The target is a DUF721 domain-containing protein from a Flavobacteriales bacterium, possibly just one domain of it: MKKNNLNSINKIIKKIVSNPKLSIRLEELDAIEIWYNLIGDNLKKYILDSRVSEGVLYVKVKSATVKNELFYRKEMLIDKINSELKKQLIQDINIK

The starting binder is a nanobody, numbered sequentially along its chain: QVQLVESVGGLVQPGDSLRLSCAASGPTSSIYAMAWFRQVPGKEREFVSHISSDGRTNYADSVEGRFTISRDSAKRTVYLQMNTLAPEDTAAYYCAADLLGFLAPWNPDFYSSWGQGTLVTVSS

Folding the sequences together gives this model.
Amino acid sequence: MKKNNLNSINKIIKKIVSNPKLSIRLEELDAIEIWYNLIGDNLKKYILDSRVSEGVLYVKVKSATVKNELFYRKEMLIDKINSELKKQLIQDINIK
Amino acid sequence: QVQLVESVGGLVQPGDSLRLSCAASGPTSSIYAMAWFRQVPGKEREFVSHISSDGRTNYADSVEGRFTISRDSAKRTVYLQMNTLAPEDTAAYYCAADLLGFLAPWNPDFYSSWGQGTLVTVSS
Repeated sequence: MKKNNLNSINKIIKKIVSNPKLSIRLEELDAIEIWYNLIGDNLKKYILDSRVSEGVLYVKVKSATVKNELFYRKEMLIDKINSELKKQLIQDINIK
Repeated sequence: QVQLVESVGGLVQPGDSLRLSCAASGPTSSIYAMAWFRQVPGKEREFVSHISSDGRTNYADSVEGRFTISRDSAKRTVYLQMNTLAPEDTAAYYCAADLLGFLAPWNPDFYSSWGQGTLVTVSS
């Protein structure tokens, strides 16, 4: 019986996918990827950090002009991120 | 993803006209605006013209009165009519799409989708 390691890996993968905390964390990482795709490569250079916690996308921005533009588009960005996730995960964007 | 394909540019004489087109494909209903930029090697991309989804247009001072941007929504195509071309108009021309409705059409950083560029050469 030499399949124990493969079966254990499959069980670990299934446990990760079924675990609510890990499933939410994977969705949070997906939201961050969608966020970067929406703003495009040219704006990425102004983004110092992006993270999701408790339904809030926290973004640290190194340009006052970019910060202002993103601030006025918060609701549109939220709608687009959640639409692509097919879940209402992001409730707000905090732009600092 | 919105994809943009520019028409072939060309080699023309001063005073000539040339029309560029940019065909958009993908989820084009999400496009708020389209723009043309141009770039001479060694320089930054320069704003040329912009058209929003509601039809408002903007032009760089250097081309206003000579260039016209227009849109054919049925074909999901944007055009740049370039009249009275001069050697200073020689550049690679790029089509760009704004998917988020930014208010600074002259800033290339606010465009998330770009074409691969097409060369326009105006010689004497």

At the outset, the nanobody has no reliably predicted position on the target. Every structure and outcome here comes from computer prediction, with no laboratory measurement behind it. Each step changes the best design so far, called the incumbent, and is judged against it. All changes are in the binder.

What is the expected binding outcome of D109Y?

D109 lies in CDR3 and has no dependable contacts yet. Predicted binding probably diminishes, so the starting design stays. Swapping the small acid for an aromatic ring leaves the placement uncertain, and there are no contacts to explain the decline.

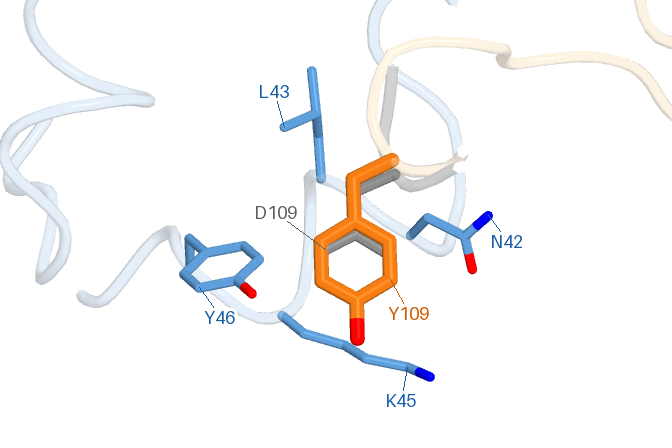
D109Y near target N42, L43, K45 and Y46, with the old side chain gray, the new one orange and target residues blue. The close-ups each come from a single predicted structure, whose polar contacts are dashed; a bond that most other predictions lack is treated as absent in the text.

Where does the A104R variant land relative to the incumbent?

A104, also in CDR3, likewise has no established partner. The variant lands above the incumbent in the prediction and replaces it. The nanobody now settles into a definite pose, with R104 lying against target T65 and E69 and forming a salt bridge to E69. A long, positive side chain probably suits this acidic spot in a way alanine cannot.

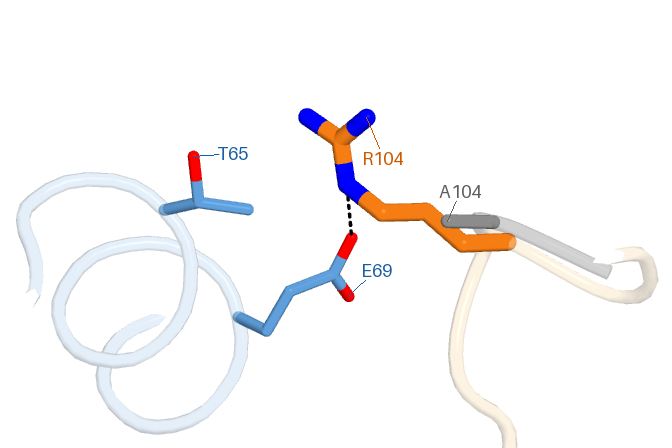
A104R with target T65 and E69.

Is Y111D expected to enhance or reduce affinity?

Y111 in CDR3 only grazes target N42. The change is expected to reduce affinity sharply and is dropped. The pose becomes uncertain, which so light a contact does not explain. The ring may support the loop's shape, or the new charge may be unwelcome near target D41.

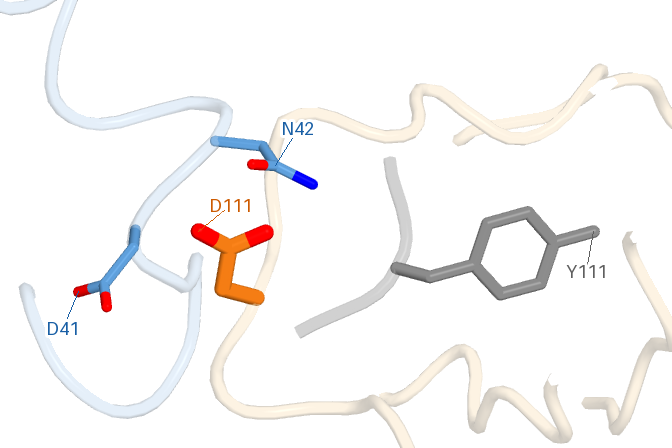
Y111D, laid onto the earlier design's pose, with target D41 and N42.

Does L100W improve complementarity with the target?

L100 in CDR3 nestles against target I39, M76, L77 and K80, while its backbone hydrogen-bonds to R73. No, predicted binding worsens greatly, and leucine stays. The variant has no dependable placement, probably because tryptophan is too bulky for this largely hydrophobic recess.

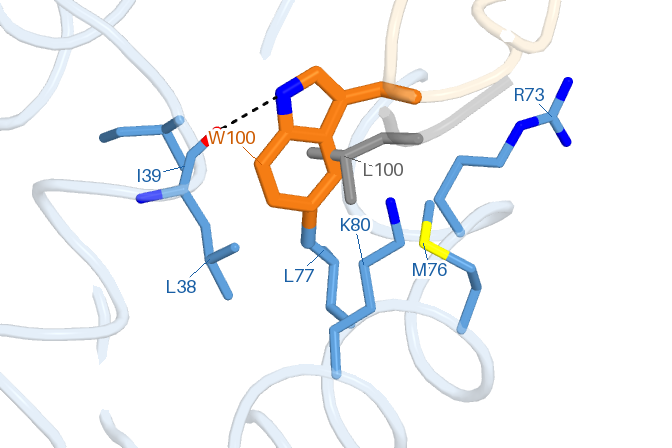
L100W among target L38, I39, R73, M76, L77 and K80.

What should happen to binding with G101L, R104S and D109M together?

All are in CDR3. The G101 backbone hydrogen-bonds to target R73, and R104 holds T65 and E69. D109 now rests on target N42 and Y46, with a salt bridge to K45 and a hydrogen bond to Y46. Predicted binding probably diminishes, and the set is discarded. No clear pose survives. Losing the charge pairs could matter, as could crowding at position 101, but this step cannot separate them.

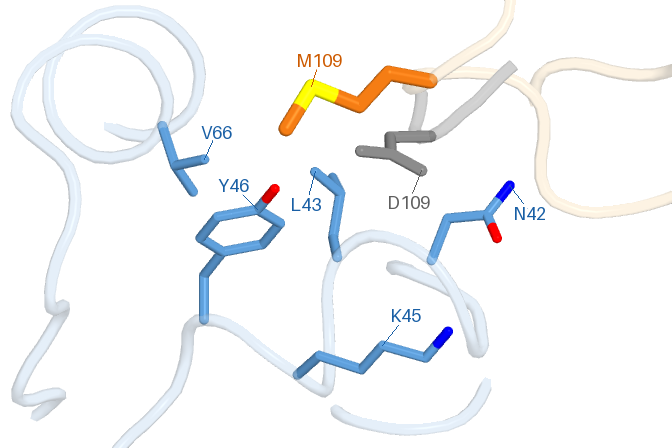
D109M with target N42, L43, K45, Y46 and V66.

How does L100V compare with the incumbent?

L100 still sits against target I39, M76, L77 and K80, with its backbone bonded to R73. The variant is predicted to bind better and becomes the incumbent. V100 contacts target L38, R73 and L77. Binder L99 gains contact with target L38 and binder L103 with target Y72, while binder F102 loses its packing on R73. Taken with the tryptophan result, this suggests that a compact hydrophobic residue lets the loop seat more comfortably.

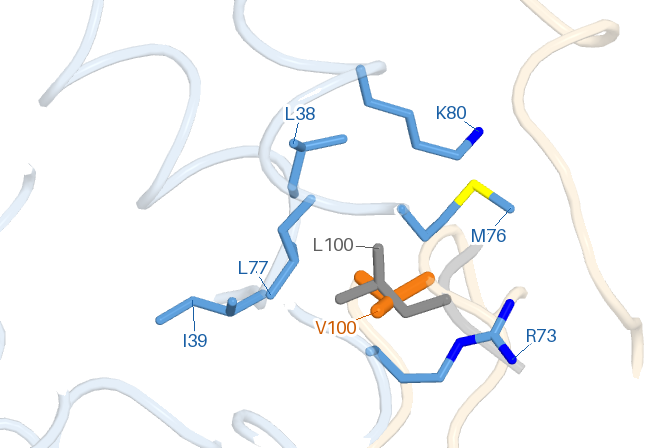
L100V among target L38, I39, R73, M76, L77 and K80.

Should F102L raise or lower affinity?

F102 in CDR3 presses against target L43, E69 and L70. Expected affinity falls steeply, so phenylalanine is retained. With leucine, the nanobody can no longer be placed reliably. Greasiness alone seems insufficient here, and the broad, flat ring probably fills space that leucine leaves empty.

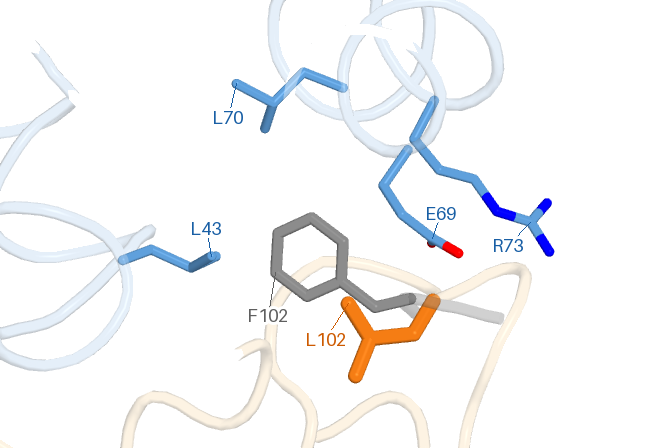
F102L with target L43, E69, L70 and R73.

Does G101L alone make a better fit?

G101 meets the target through its backbone hydrogen bond to R73. No, modelled binding is much worse, and the change is rejected. The pose is again unresolved. Glycine may allow a backbone shape or a close approach that leucine prevents, which could also have contributed to the earlier decline with G101L, R104S and D109M.

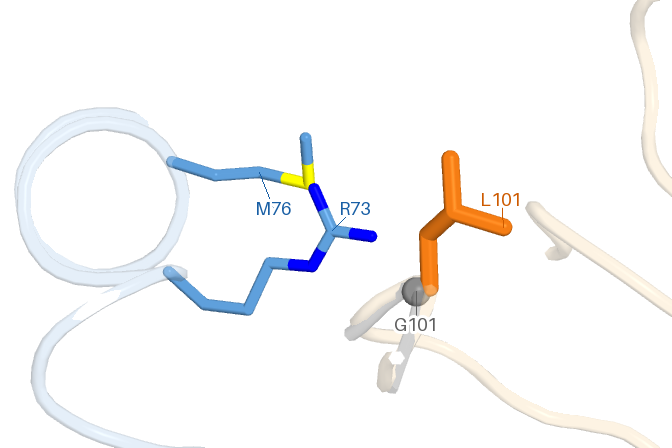
G101L beside target R73 and M76.

What outcome is expected from F110V?

F110 in CDR3 lies against target L43, V66 and E69. Predicted binding probably weakens, and the incumbent stands. No trustworthy pose emerges. Valine is likely too short to cover the hydrophobic surface that the ring spans.

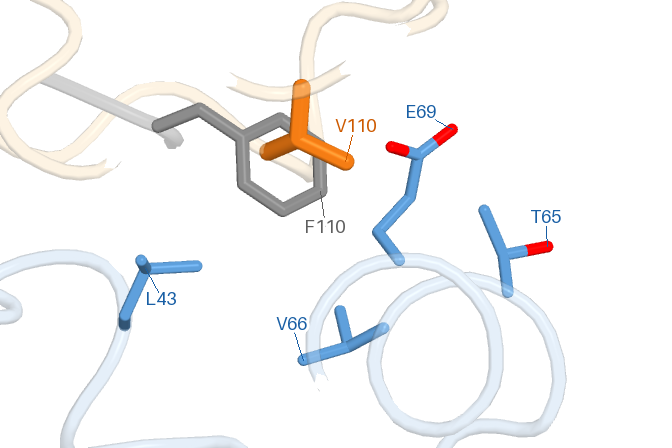
F110V with target L43, T65, V66 and E69.

Where does S30L land against the incumbent?

S30 is in CDR1, and its backbone hydrogen-bonds to target K80. The variant is predicted to rank higher and is carried forward. L30 keeps that bond and adds packing against target L38 and E84, while binder V100 picks up target I39. Leucine probably extends the hydrophobic contact around L38, which serine is too small and polar to do.

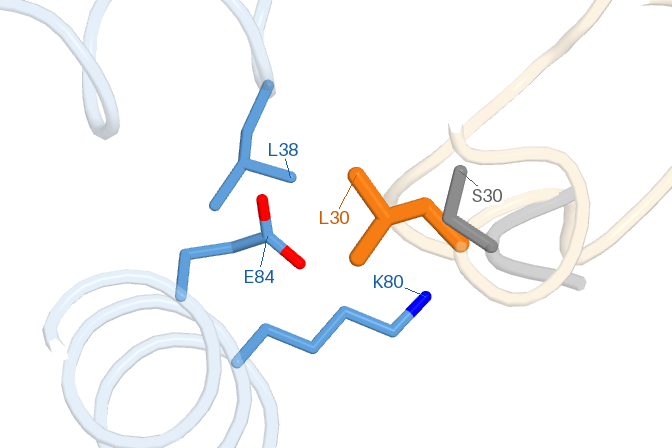
S30L with target L38, K80 and E84.

Is L30R likely to be affinity-enhancing or affinity-reducing?

The newly installed L30 touches target L38 and E84 and bonds to K80 through its backbone. The change is expected to be strongly reducing, so leucine remains. R30 does form a salt bridge with E84, but it gives up L38 and the K80 bond. Binder L99 also loses L38, and binder Y32 loses its packing and hydrogen bond with target R73. An exposed charge pair apparently cannot repay those losses.

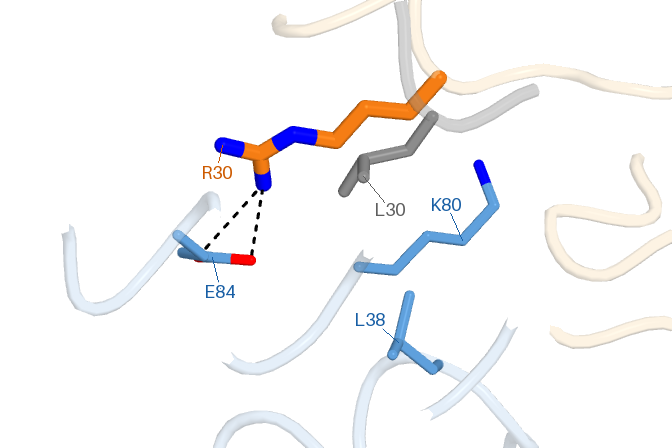
L30R with target L38, K80 and E84.

Does S112A improve the match between the surfaces?

S112 in CDR3 hydrogen-bonds to the backbone of target L38. Yes, predicted binding improves, and this becomes the incumbent. A112 merely brushes target N37, L38, I39 and G40, and binder Y32 stops packing against R73. These contacts do not account for the gain, though a small nonpolar group may sit more easily here than a hydroxyl.

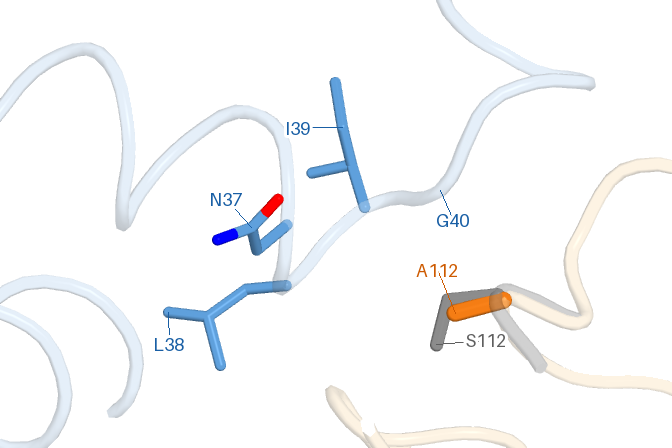
S112A with target N37, L38, I39 and G40.

What is S52T expected to do to binding?

S52 lies in CDR2 and has no consistent contact with the target. Predicted binding is probably unchanged, and the change is not kept. T52 finds no steady partner either, as might be expected of a conservative swap away from the interface.

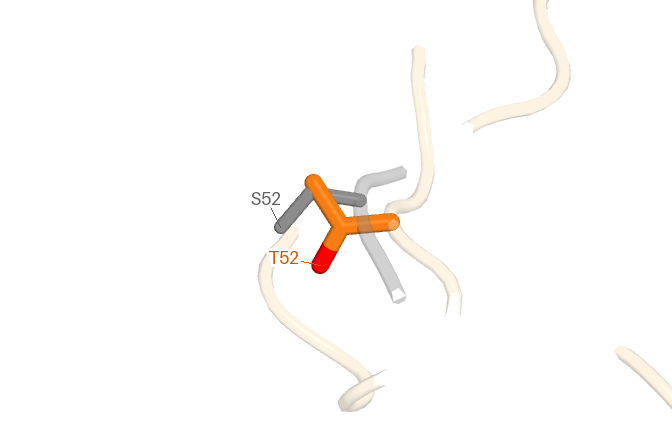
S52T, with no target residue close enough to be drawn.

Where does the combination of S52T, L103T and W106F land?

Neither S52 nor W106, in CDR3, holds a steady target contact. L103, also in CDR3, leans on target E69 and Y72 and hydrogen-bonds to E69 through its backbone. The combination lands above the incumbent in the prediction, and all of it is adopted.

T103 keeps the backbone bond and trades the packing for a side-chain hydrogen bond to E69, while T52 and F106 still lack steady contacts. Binder L30 gains packing on target K80, but binder Y32 loses its bond to R73 and binder R104 its backbone bond to E69. The new hydroxyl is a plausible contributor, and S52T alone made little difference, but the credit cannot be assigned to any one change.

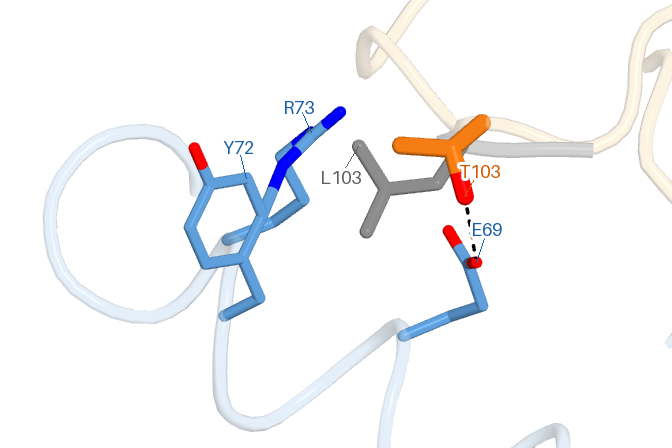
L103T with target E69, Y72 and R73.

Would R104K enhance or reduce affinity?

R104 rests on target T65 and E69 and forms its salt bridge with E69. The change is expected to do neither, so arginine stays. K104 touches E69 without the bridge or the T65 contact, and binder T103 gains packing on E69. A long, positive side chain near this acid may matter more than the exact bridge.

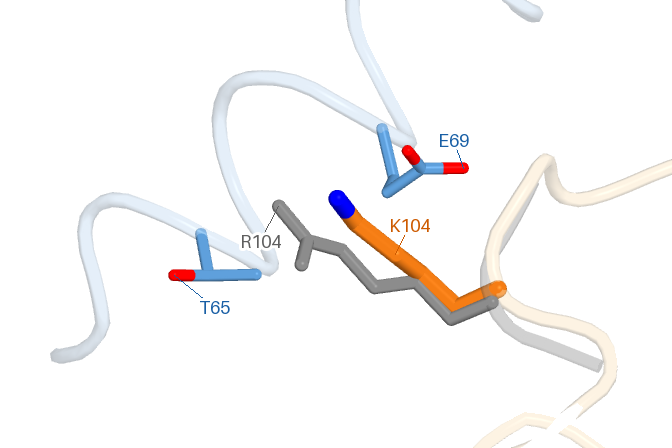
R104K with target T65 and E69.

Do T103Y, D109F and Y111H together improve complementarity?

In CDR3, T103 hydrogen-bonds to target E69 through both backbone and side chain. D109 touches target N42, pairs with K45 and hydrogen-bonds to Y46, and Y111 skims N42. No, predicted binding worsens markedly, and the incumbent is kept.

Y103 only glances off target E69, Y72 and R73. F109 packs against N42, L43 and Y46 without the polar bonds, and H111 has no steady contact. Binder P108 also loses its backbone bond to target N42, and binder F110 loses target V66. Trading polar bonds for aromatic bulk probably hurts, though no single change can be blamed.

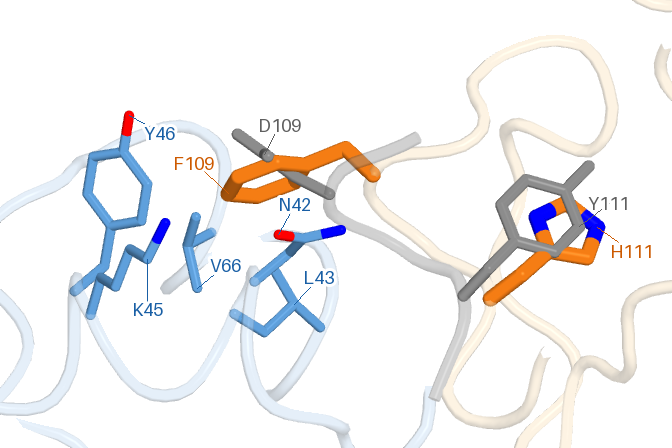
D109F and Y111H with target N42, L43, K45, Y46 and V66.

The best design overall carries S30L, S52T, L100V, L103T, A104R, W106F and S112A. It has a confidently modelled interface and is predicted to bind far better than the start: QVQLVESVGGLVQPGDSLRLSCAASGPTSLIYAMAWFRQVPGKEREFVSHITSDGRTNYADSVEGRFTISRDSAKRTVYLQMNTLAPEDTAAYYCAADLVGFTRPFNPDFYASWGQGTLVTVSS

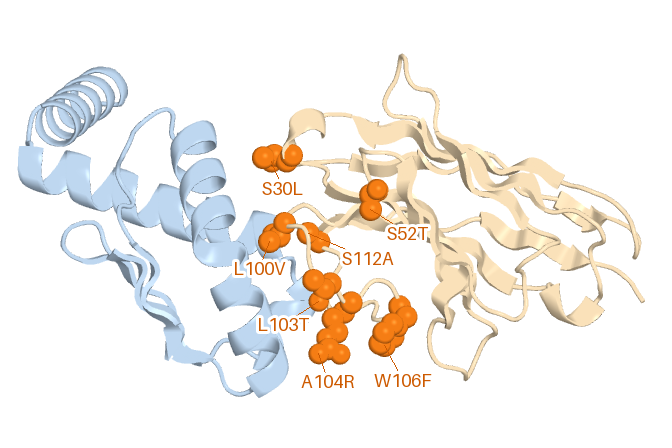
The whole final complex, with the target pale blue, the binder pale orange and the side chains that differ from the start as orange spheres.

What does this target want from a binder?

The predictions favor a CDR3 laid across its mostly helical surface, helped by CDR1. For packing, they favor a compact hydrophobic residue at binder position 100 against target L38, R73 and L77, and leucine at 30 joining binder L99 on target L38. Phenylalanine is preferred at 102, against target L43, E69 and L70, and at 110, against L43, V66 and E69.

Among the polar contacts, they favor arginine or lysine at 104 near target E69, and glycine at 101 with its backbone bonded to R73. Threonine at 103 bonding to E69 and aspartate at 109 meeting K45 and Y46 also fit, though the evidence for them is less direct. Alanine at 112 and tyrosine at 111 are preferred for reasons the contacts leave unclear.

The predictions argue against bulk at 100 or 101, smaller aliphatic replacements for the rings at 102 and 110, and aspartate at 111. They also discourage giving up the acid at 109, or reaching for a salt bridge from position 30 at the cost of hydrophobic packing.